Side-chain changes in a nanobody against a HigB family toxin

The target is a type II toxin-antitoxin system HigB family toxin from a Parachlamydiaceae bacterium.

Target sequence: MRIITKRSITECWNRYPDSKPSLAIWEERMYMADCRNHEELKKIFSTADYIPNPYFKHLTLFNIKGNDYRLGVDIFFNTGHIFLKWFGKHSEYDNINFTKLSNEGFRLC

Starting nanobody, numbered sequentially like the target: QVQLQESGGGLVQAGGSLRLSCAASGSISGIIMTGWYRQAPGKEREFVAGIFSGGEIVYADSVKGRFTISRDNDTVYLQMNSLKPEDTAVYYCAAVKRHKSRGGYLSAYWGQGTQVTVSS

Computed backbone of the complex, before any changes:
């Protein structure tokens, strides 16, 4: 599967340098993955969480560096495309606003 | 930890109406959004309607003007009018909960689904 905005990954680890090894592993595993749905994705990423919402096709949350960080992506399983939506520490997500997130593109917390 | 129970599905003729209910129970404090999704055979599950804890409502374009979402206490309703055969699907209630523990995180909860069948 392919990350469409690779610049967003670089922005993530520039803001949070200690996340870089875990993000790089996540990126490599996503690149090698060939998933048709969330159930197949969970076999590769057992902690991946699908979050129902009105704005994104398949908003999925991943843990990065254990419980230190959350990565939110939108997944288009039909094309194999992945769009980064936000990245940050768990403590920085107390007030997620899905409408604002959908309008602003990738959001670094 | 959150349990969602759908009801109100069934068989209806085109042009008819149904009202779905989603009762939430358990640790329901912190729910920020409750919504309805549907899945037809061989298709991906798709968003239908959602209501946020602050009262904002969003509909899928395919159901605008025909469906109305509402909330009364811990129950969310979907009034479905002018039903079409293409509305035939399993309808799922979903809730998103914000947890304040461990620096905050989101969890998703799903009901078992209720069948809606619209005959021509």

All structures and binding changes here are computational predictions, not experimental observations.

The first variant combines R98G and A108F in the binder's CDR3. Arg98 hydrogen-bonds to the backbone of target Asp94 and Ile96, while Ala108 rests on target Pro52. Adding these changes should make binding much weaker. The variant has no reliable modelled pose, so explanations are tentative: glycine cannot replace arginine's side-chain bonds, and phenylalanine may crowd the proline.

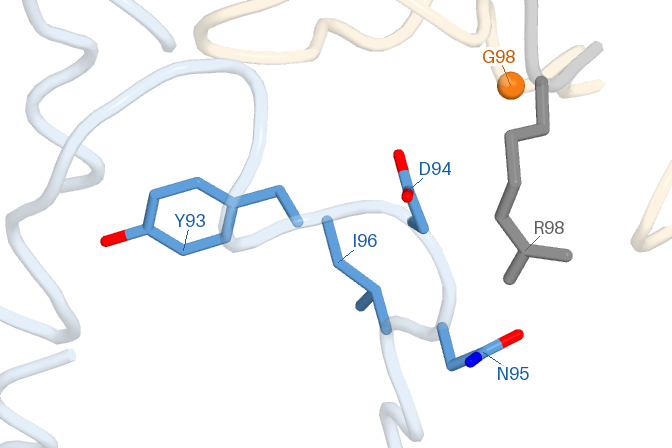
R98G laid onto the parent's pose near target Asp94 and Ile96, with the old side chain gray, the new residue orange and target residues blue. In every panel, a dashed line is a polar contact in that particular model; the text counts only contacts that most of the models share.

Next, R98E alters the same arginine, and R102A shortens a CDR3 residue that grazes target His90. The pair appears to impair predicted binding greatly. The pose is uncertain, but a glutamate beside target Asp94 could bring charge repulsion.

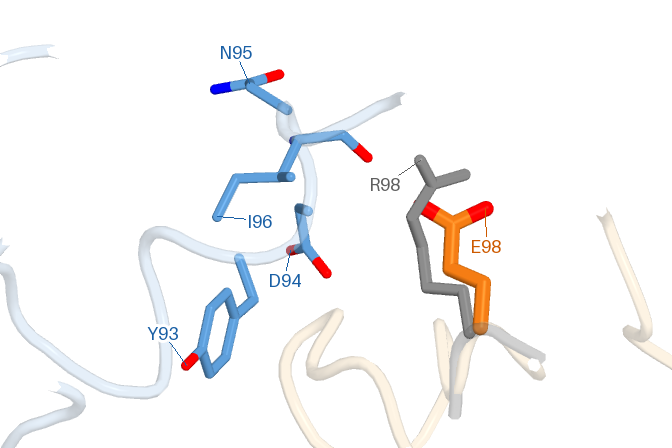
R98E near target Asp94 and Ile96.

R98K keeps that position's positive charge, while L106I reshapes a CDR3 leucine lying against target Ile51 and Phe98. With both, the binder is expected to bind more loosely. No dependable pose emerges, but preserving charge and hydrophobicity is apparently not enough.

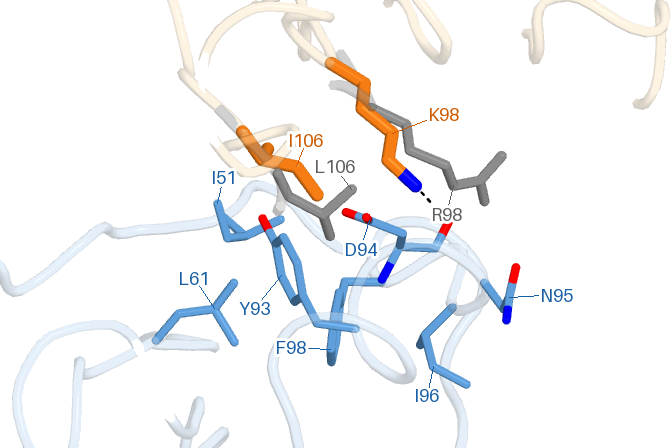
L106I and R98K with target Ile51, Asp94, Ile96 and Phe98.

In CDR2, F52E replaces a ring touching target Pro54 and Phe98, and V58L enlarges another neighbor of Pro54. After these changes, predicted affinity is lower. The binder's placement is unresolved, though a carboxylate would plausibly suit this nonpolar patch poorly.

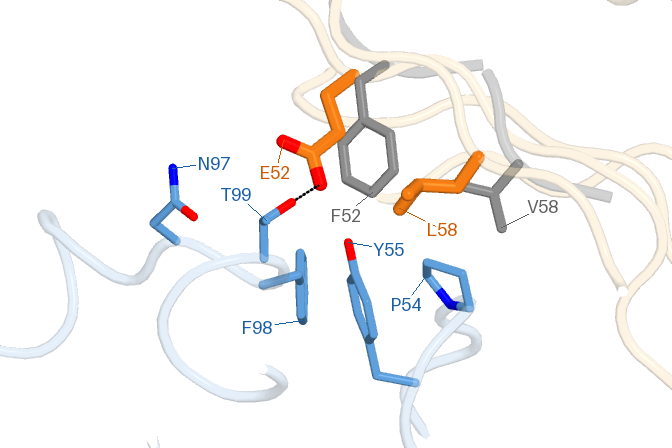
F52E and V58L near target Pro54, Tyr55 and Phe98.

G104Q adds a side chain where CDR3 skims target His90 and Asp94, and L106G removes the one meeting target Ile51 and Phe98. Computationally, this variant binds far less favorably than the parent sequence. With no trustworthy pose, lost hydrophobic contact and a crowded loop are both possible causes.

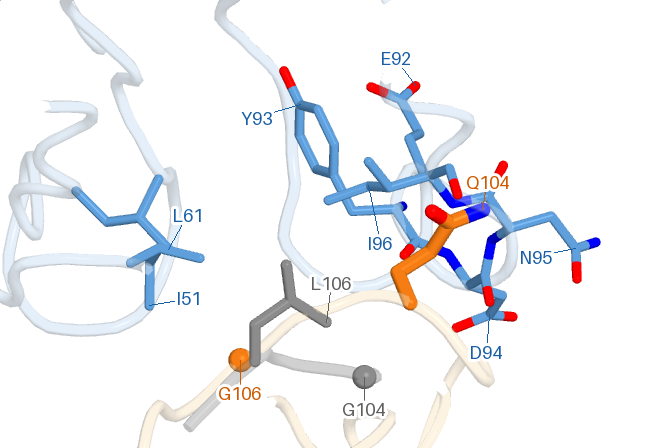
G104Q and L106G laid onto the parent's pose near target Ile51 and Asp94.

L106F puts a ring in place of that leucine, and S107G trims the adjacent serine, which brushes target Ile51. In the prediction, the pair appears to compromise binding. The complex is too uncertain to show whether ring bulk or added loop flexibility is responsible.

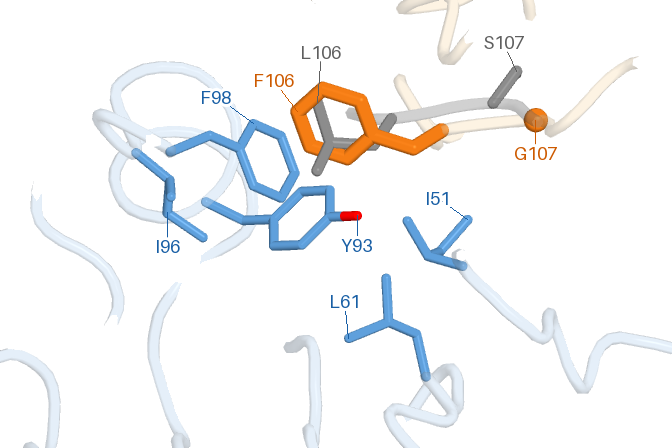
L106F and S107G near target Ile51, Leu61 and Phe98.

F52L exchanges the binder's ring at target Pro54 and Phe98 for an aliphatic group. It comes with G103S, at a CDR3 glycine lightly touching target His90 and Asp94. Adding both should weaken binding. No convincing pose results, but leucine may cover the patch less well than a flat ring.

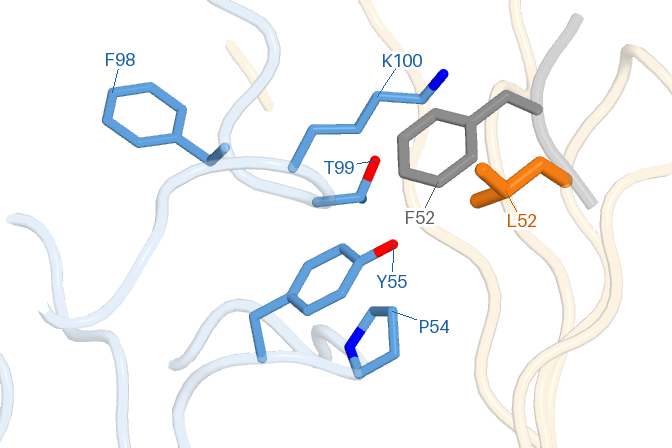
F52L near target Pro54 and Phe98.

G103S now accompanies V96M, which lengthens a CDR3 valine nestled against target Ile51 and Pro52. The combination appears to impair modelled binding severely. Its geometry is unsettled, although methionine may be too long for the valine's space.

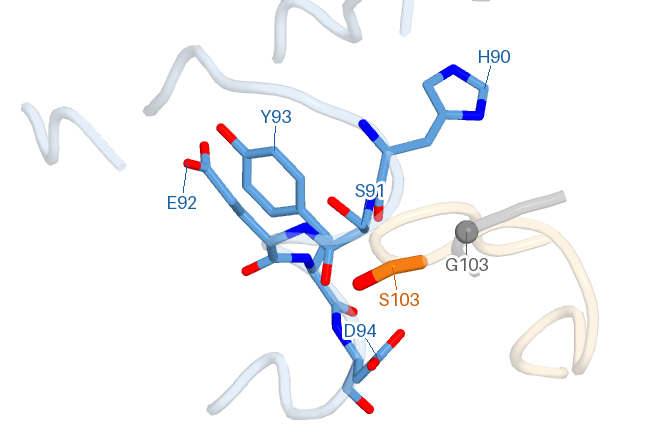
G103S laid onto the parent's pose near target His90 and Asp94.

Another variant joins F52L, beside target Pro54 and Phe98, with R102I, at the fringe of target His90. With these, the binder is predicted to bind much more loosely. There is no reliable pose, and the ring's loss cannot be separated from the arginine's.

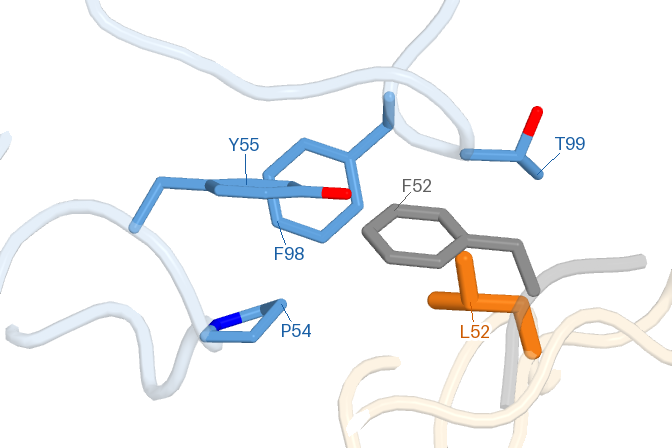
F52L with target Pro54, Tyr55 and Phe98.

Pairing F52L with R98E alters both the contact at target Pro54 and the bonds to the backbone of target Asp94 and Ile96. Afterward, computed affinity is lower, again without a credible pose. The drop is smaller than when either change had an Arg102 substitution as partner, but contacts offer no explanation.

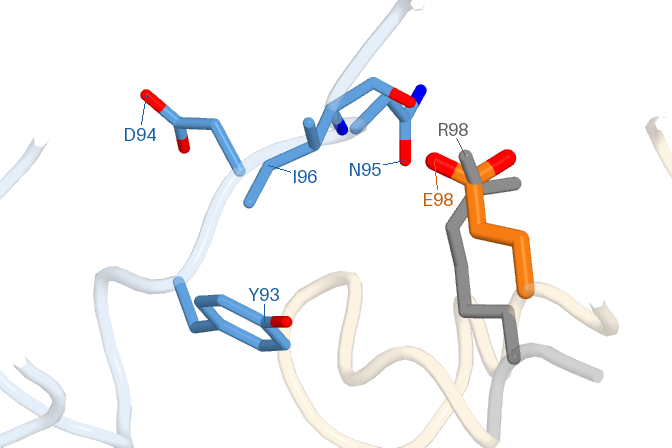
R98E with target Tyr93 through Ile96.

V96I slightly enlarges the binder's valine at target Ile51 and Pro52, while G104R places a long cation at the glycine near target His90 and Asp94. In the calculation, this binder compares very unfavorably with the parent sequence. The pose is indeterminate; any attraction to the aspartate may be outweighed by crowding at either site.

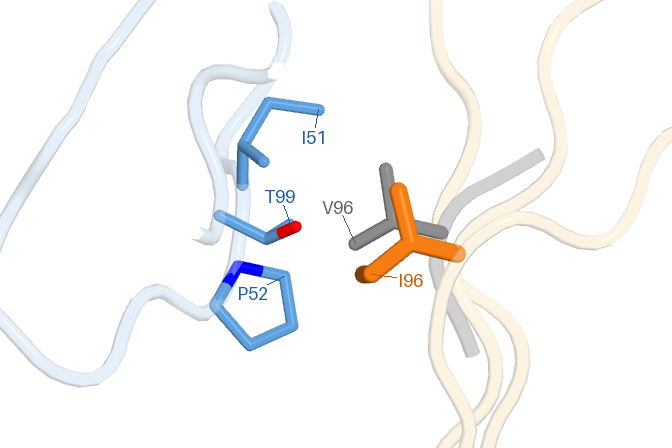
V96I near target Ile51 and Pro52.

V96K brings a charge to that same valine position, and G103Q extends the other glycine near target His90 and Asp94. The changes appear to compromise predicted binding heavily. No pose can be trusted, but burying lysine against isoleucine and proline would probably be costly.

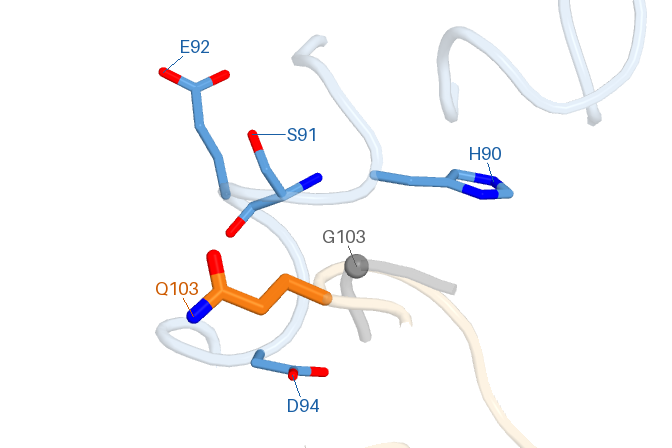
G103Q near target His90 and Asp94.

M33F changes a CDR1 methionine resting on target Pro52, and Y105W changes a CDR3 tyrosine that just reaches target Arg70. Adding these should make binding tighter. Binder Phe33 meets target Asn53 and Pro54, while Trp105 lies against target Asn63, Arg70 and His90 and hydrogen-bonds to the histidine. Broader rings probably cover more surface, though their contributions cannot be separated. This variant becomes the parent sequence.

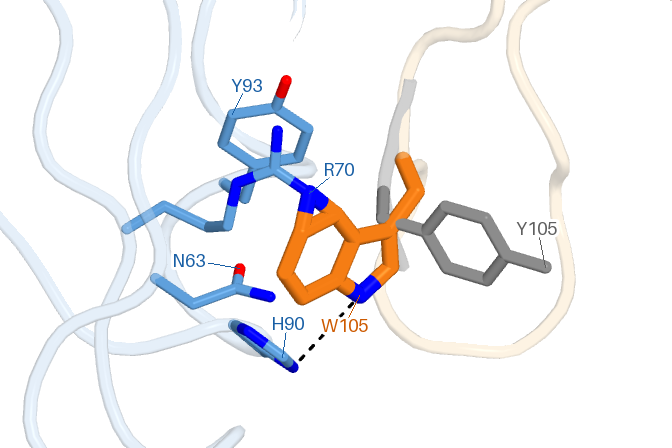
Y105W with target Asn63, Arg70, His90 and Tyr93.

In this parent, binder Gly104 makes a backbone hydrogen bond to target Asp94, and Ala108 still touches target Pro52. G104A with A108I appears to impair computed binding greatly. The model gives no firm pose, but both changes add bulk where the loop may have little room.

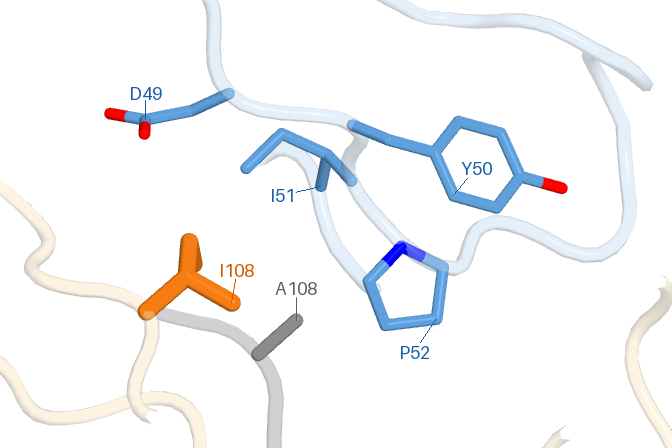
A108I near target Asp49 through Pro52.

V58H replaces the binder's valine at target Pro54, and R98Q replaces the arginine bonded to the backbone of target Asp94. Once they are adopted, the binder is expected to bind more tightly. Binder His58 keeps the proline contact and also touches and hydrogen-bonds to target Tyr55. Gln98 only grazes the aspartate, and Trp105 loses its bond to target His90. The new histidine contacts may outweigh these losses, and the arginine is evidently dispensable here. Both changes enter the parent sequence.

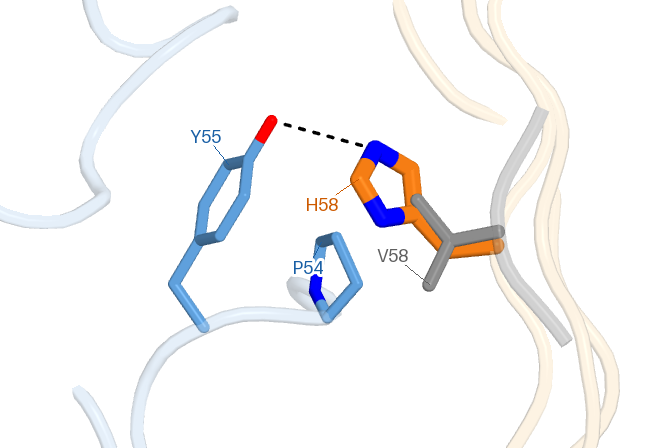
V58H with target Pro54 and Tyr55.

F33L removes a binder ring now spanning target Pro52, Asn53 and Pro54, while R102N changes a residue with no steady contact. After this pair, predicted affinity is lower. Leu33 retains only Asn53, and Asn102 skims target His90. Binder Glu44 gains a hydrogen bond to target His58, and Leu106 reaches target Leu61, but these apparently fail to offset the lost proline contacts.

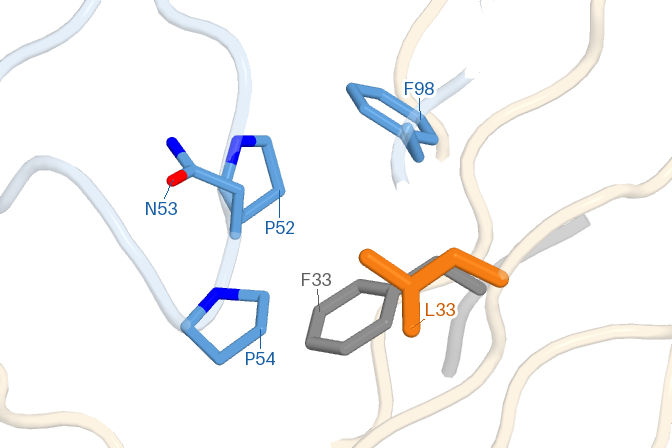
F33L near target Pro52, Asn53 and Pro54.

H58I replaces the binder histidine bonded to target Tyr55, and W105E replaces the tryptophan against target Arg70 and His90. Computationally, the variant binds less favorably than the parent sequence. Ile58 still touches target Pro54 and Tyr55 but loses the hydrogen bond, and Glu105 only brushes target Arg70 and Tyr93. Binder Gly103 gains a backbone bond with target Asp94, yet the lost bond and ring surface probably matter more.

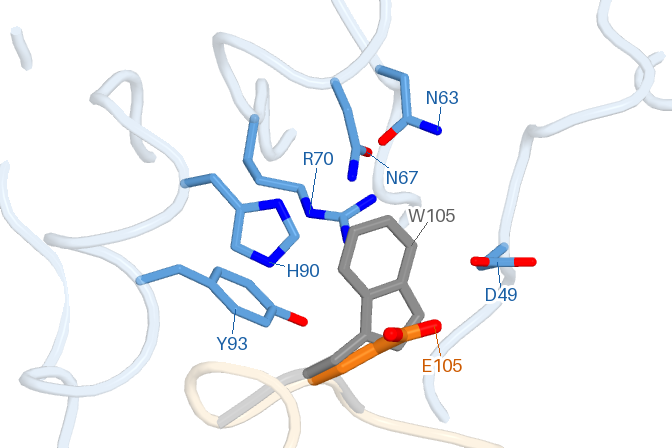
W105E near target Arg70, His90 and Tyr93.

A94G and A108G each remove a CDR3 methyl group touching target Pro52. In the model, the pair appears to boost binding. Gly94 has little contact with the proline, but the backbone of Gly108 hydrogen-bonds to target Asp49. Binder Gly103 and Leu106 gain backbone bonds to target Asp94 and Arg70, respectively, and Glu44 bonds to target His58. Meanwhile, Gly104 loses its bond to target Asp94, and Leu106 leaves target Ile51. Smaller residues may let the loop resettle with its backbone better placed. The parent sequence takes both glycines.

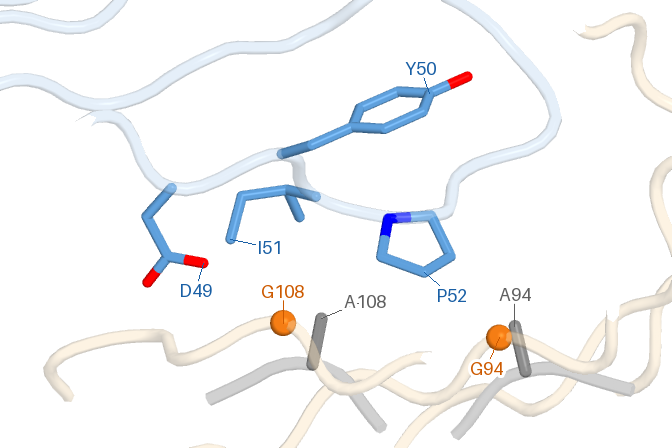
A108G and A94G near target Asp49 and Pro52.

E56K reverses a CDR2 charge at the edge of target Tyr55, and K100N changes a CDR3 lysine without steady contact. Adding them should make binding weaker. Their own contacts stay much the same, but binder Gly103 and Leu106 lose their backbone bonds to target Asp94 and Arg70. This suggests an indirect shift of the loop, whose cause the local contacts do not reveal.

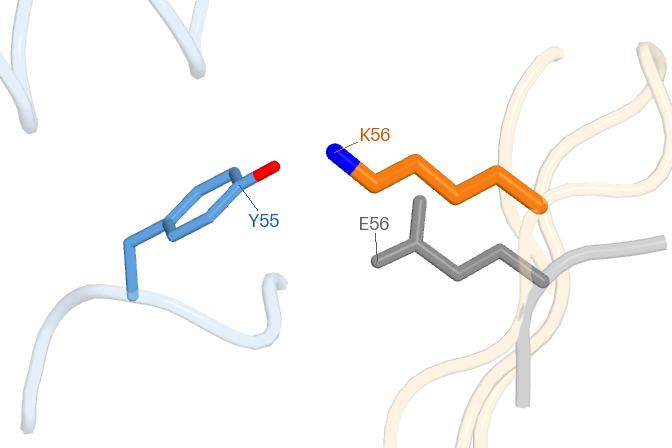
E56K beside target Tyr55.

The best design overall carries M33F, V58H, A94G, R98Q, Y105W and A108G. It is predicted to bind far better than the starting nanobody, with moderate confidence in the modelled interface.

Final sequence: QVQLQESGGGLVQAGGSLRLSCAASGSISGIIFTGWYRQAPGKEREFVAGIFSGGEIHYADSVKGRFTISRDNDTVYLQMNSLKPEDTAVYYCGAVKQHKSRGGWLSGYWGQGTQVTVSS

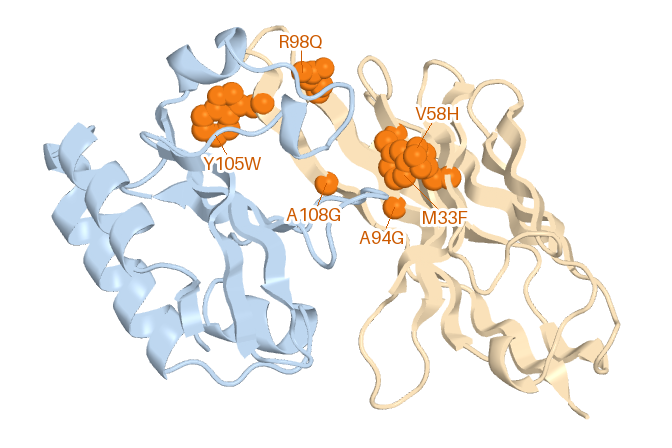
The final complex, with the target pale blue, the binder pale orange and side chains that differ from the start as orange spheres.

The predictions favor a binder that covers the target loop from Tyr50 to Tyr55, especially Pro52 and Pro54, with aromatic and compact nonpolar side chains. Binder Phe33, Phe52 and Val96 do this and also meet target Leu101. Framework Tyr37, Phe47 and Trp110 add further rings, although alternatives there are untested. At binder position 58, a polar ring able to hydrogen-bond to target Tyr55 is favored.

Along CDR3, the predictions favor tryptophan at 105 against target Arg70, His90 and Tyr93, and leucine at 106 against target Phe98. They also favor glycines at 94, 103, 104 and 108, which probably help the backbone reach target Asp49, Arg70 and Asp94. Neutral glutamine is acceptable at binder position 98.

The changes to avoid are added bulk at those glycines or at binder Val96, loss of the rings at 33, 52 and 105, charge against the nonpolar patch, and glutamate at 98 beside target Asp94. Because every variant carries paired changes, and many lack a reliable pose, these preferences are inferences from combinations.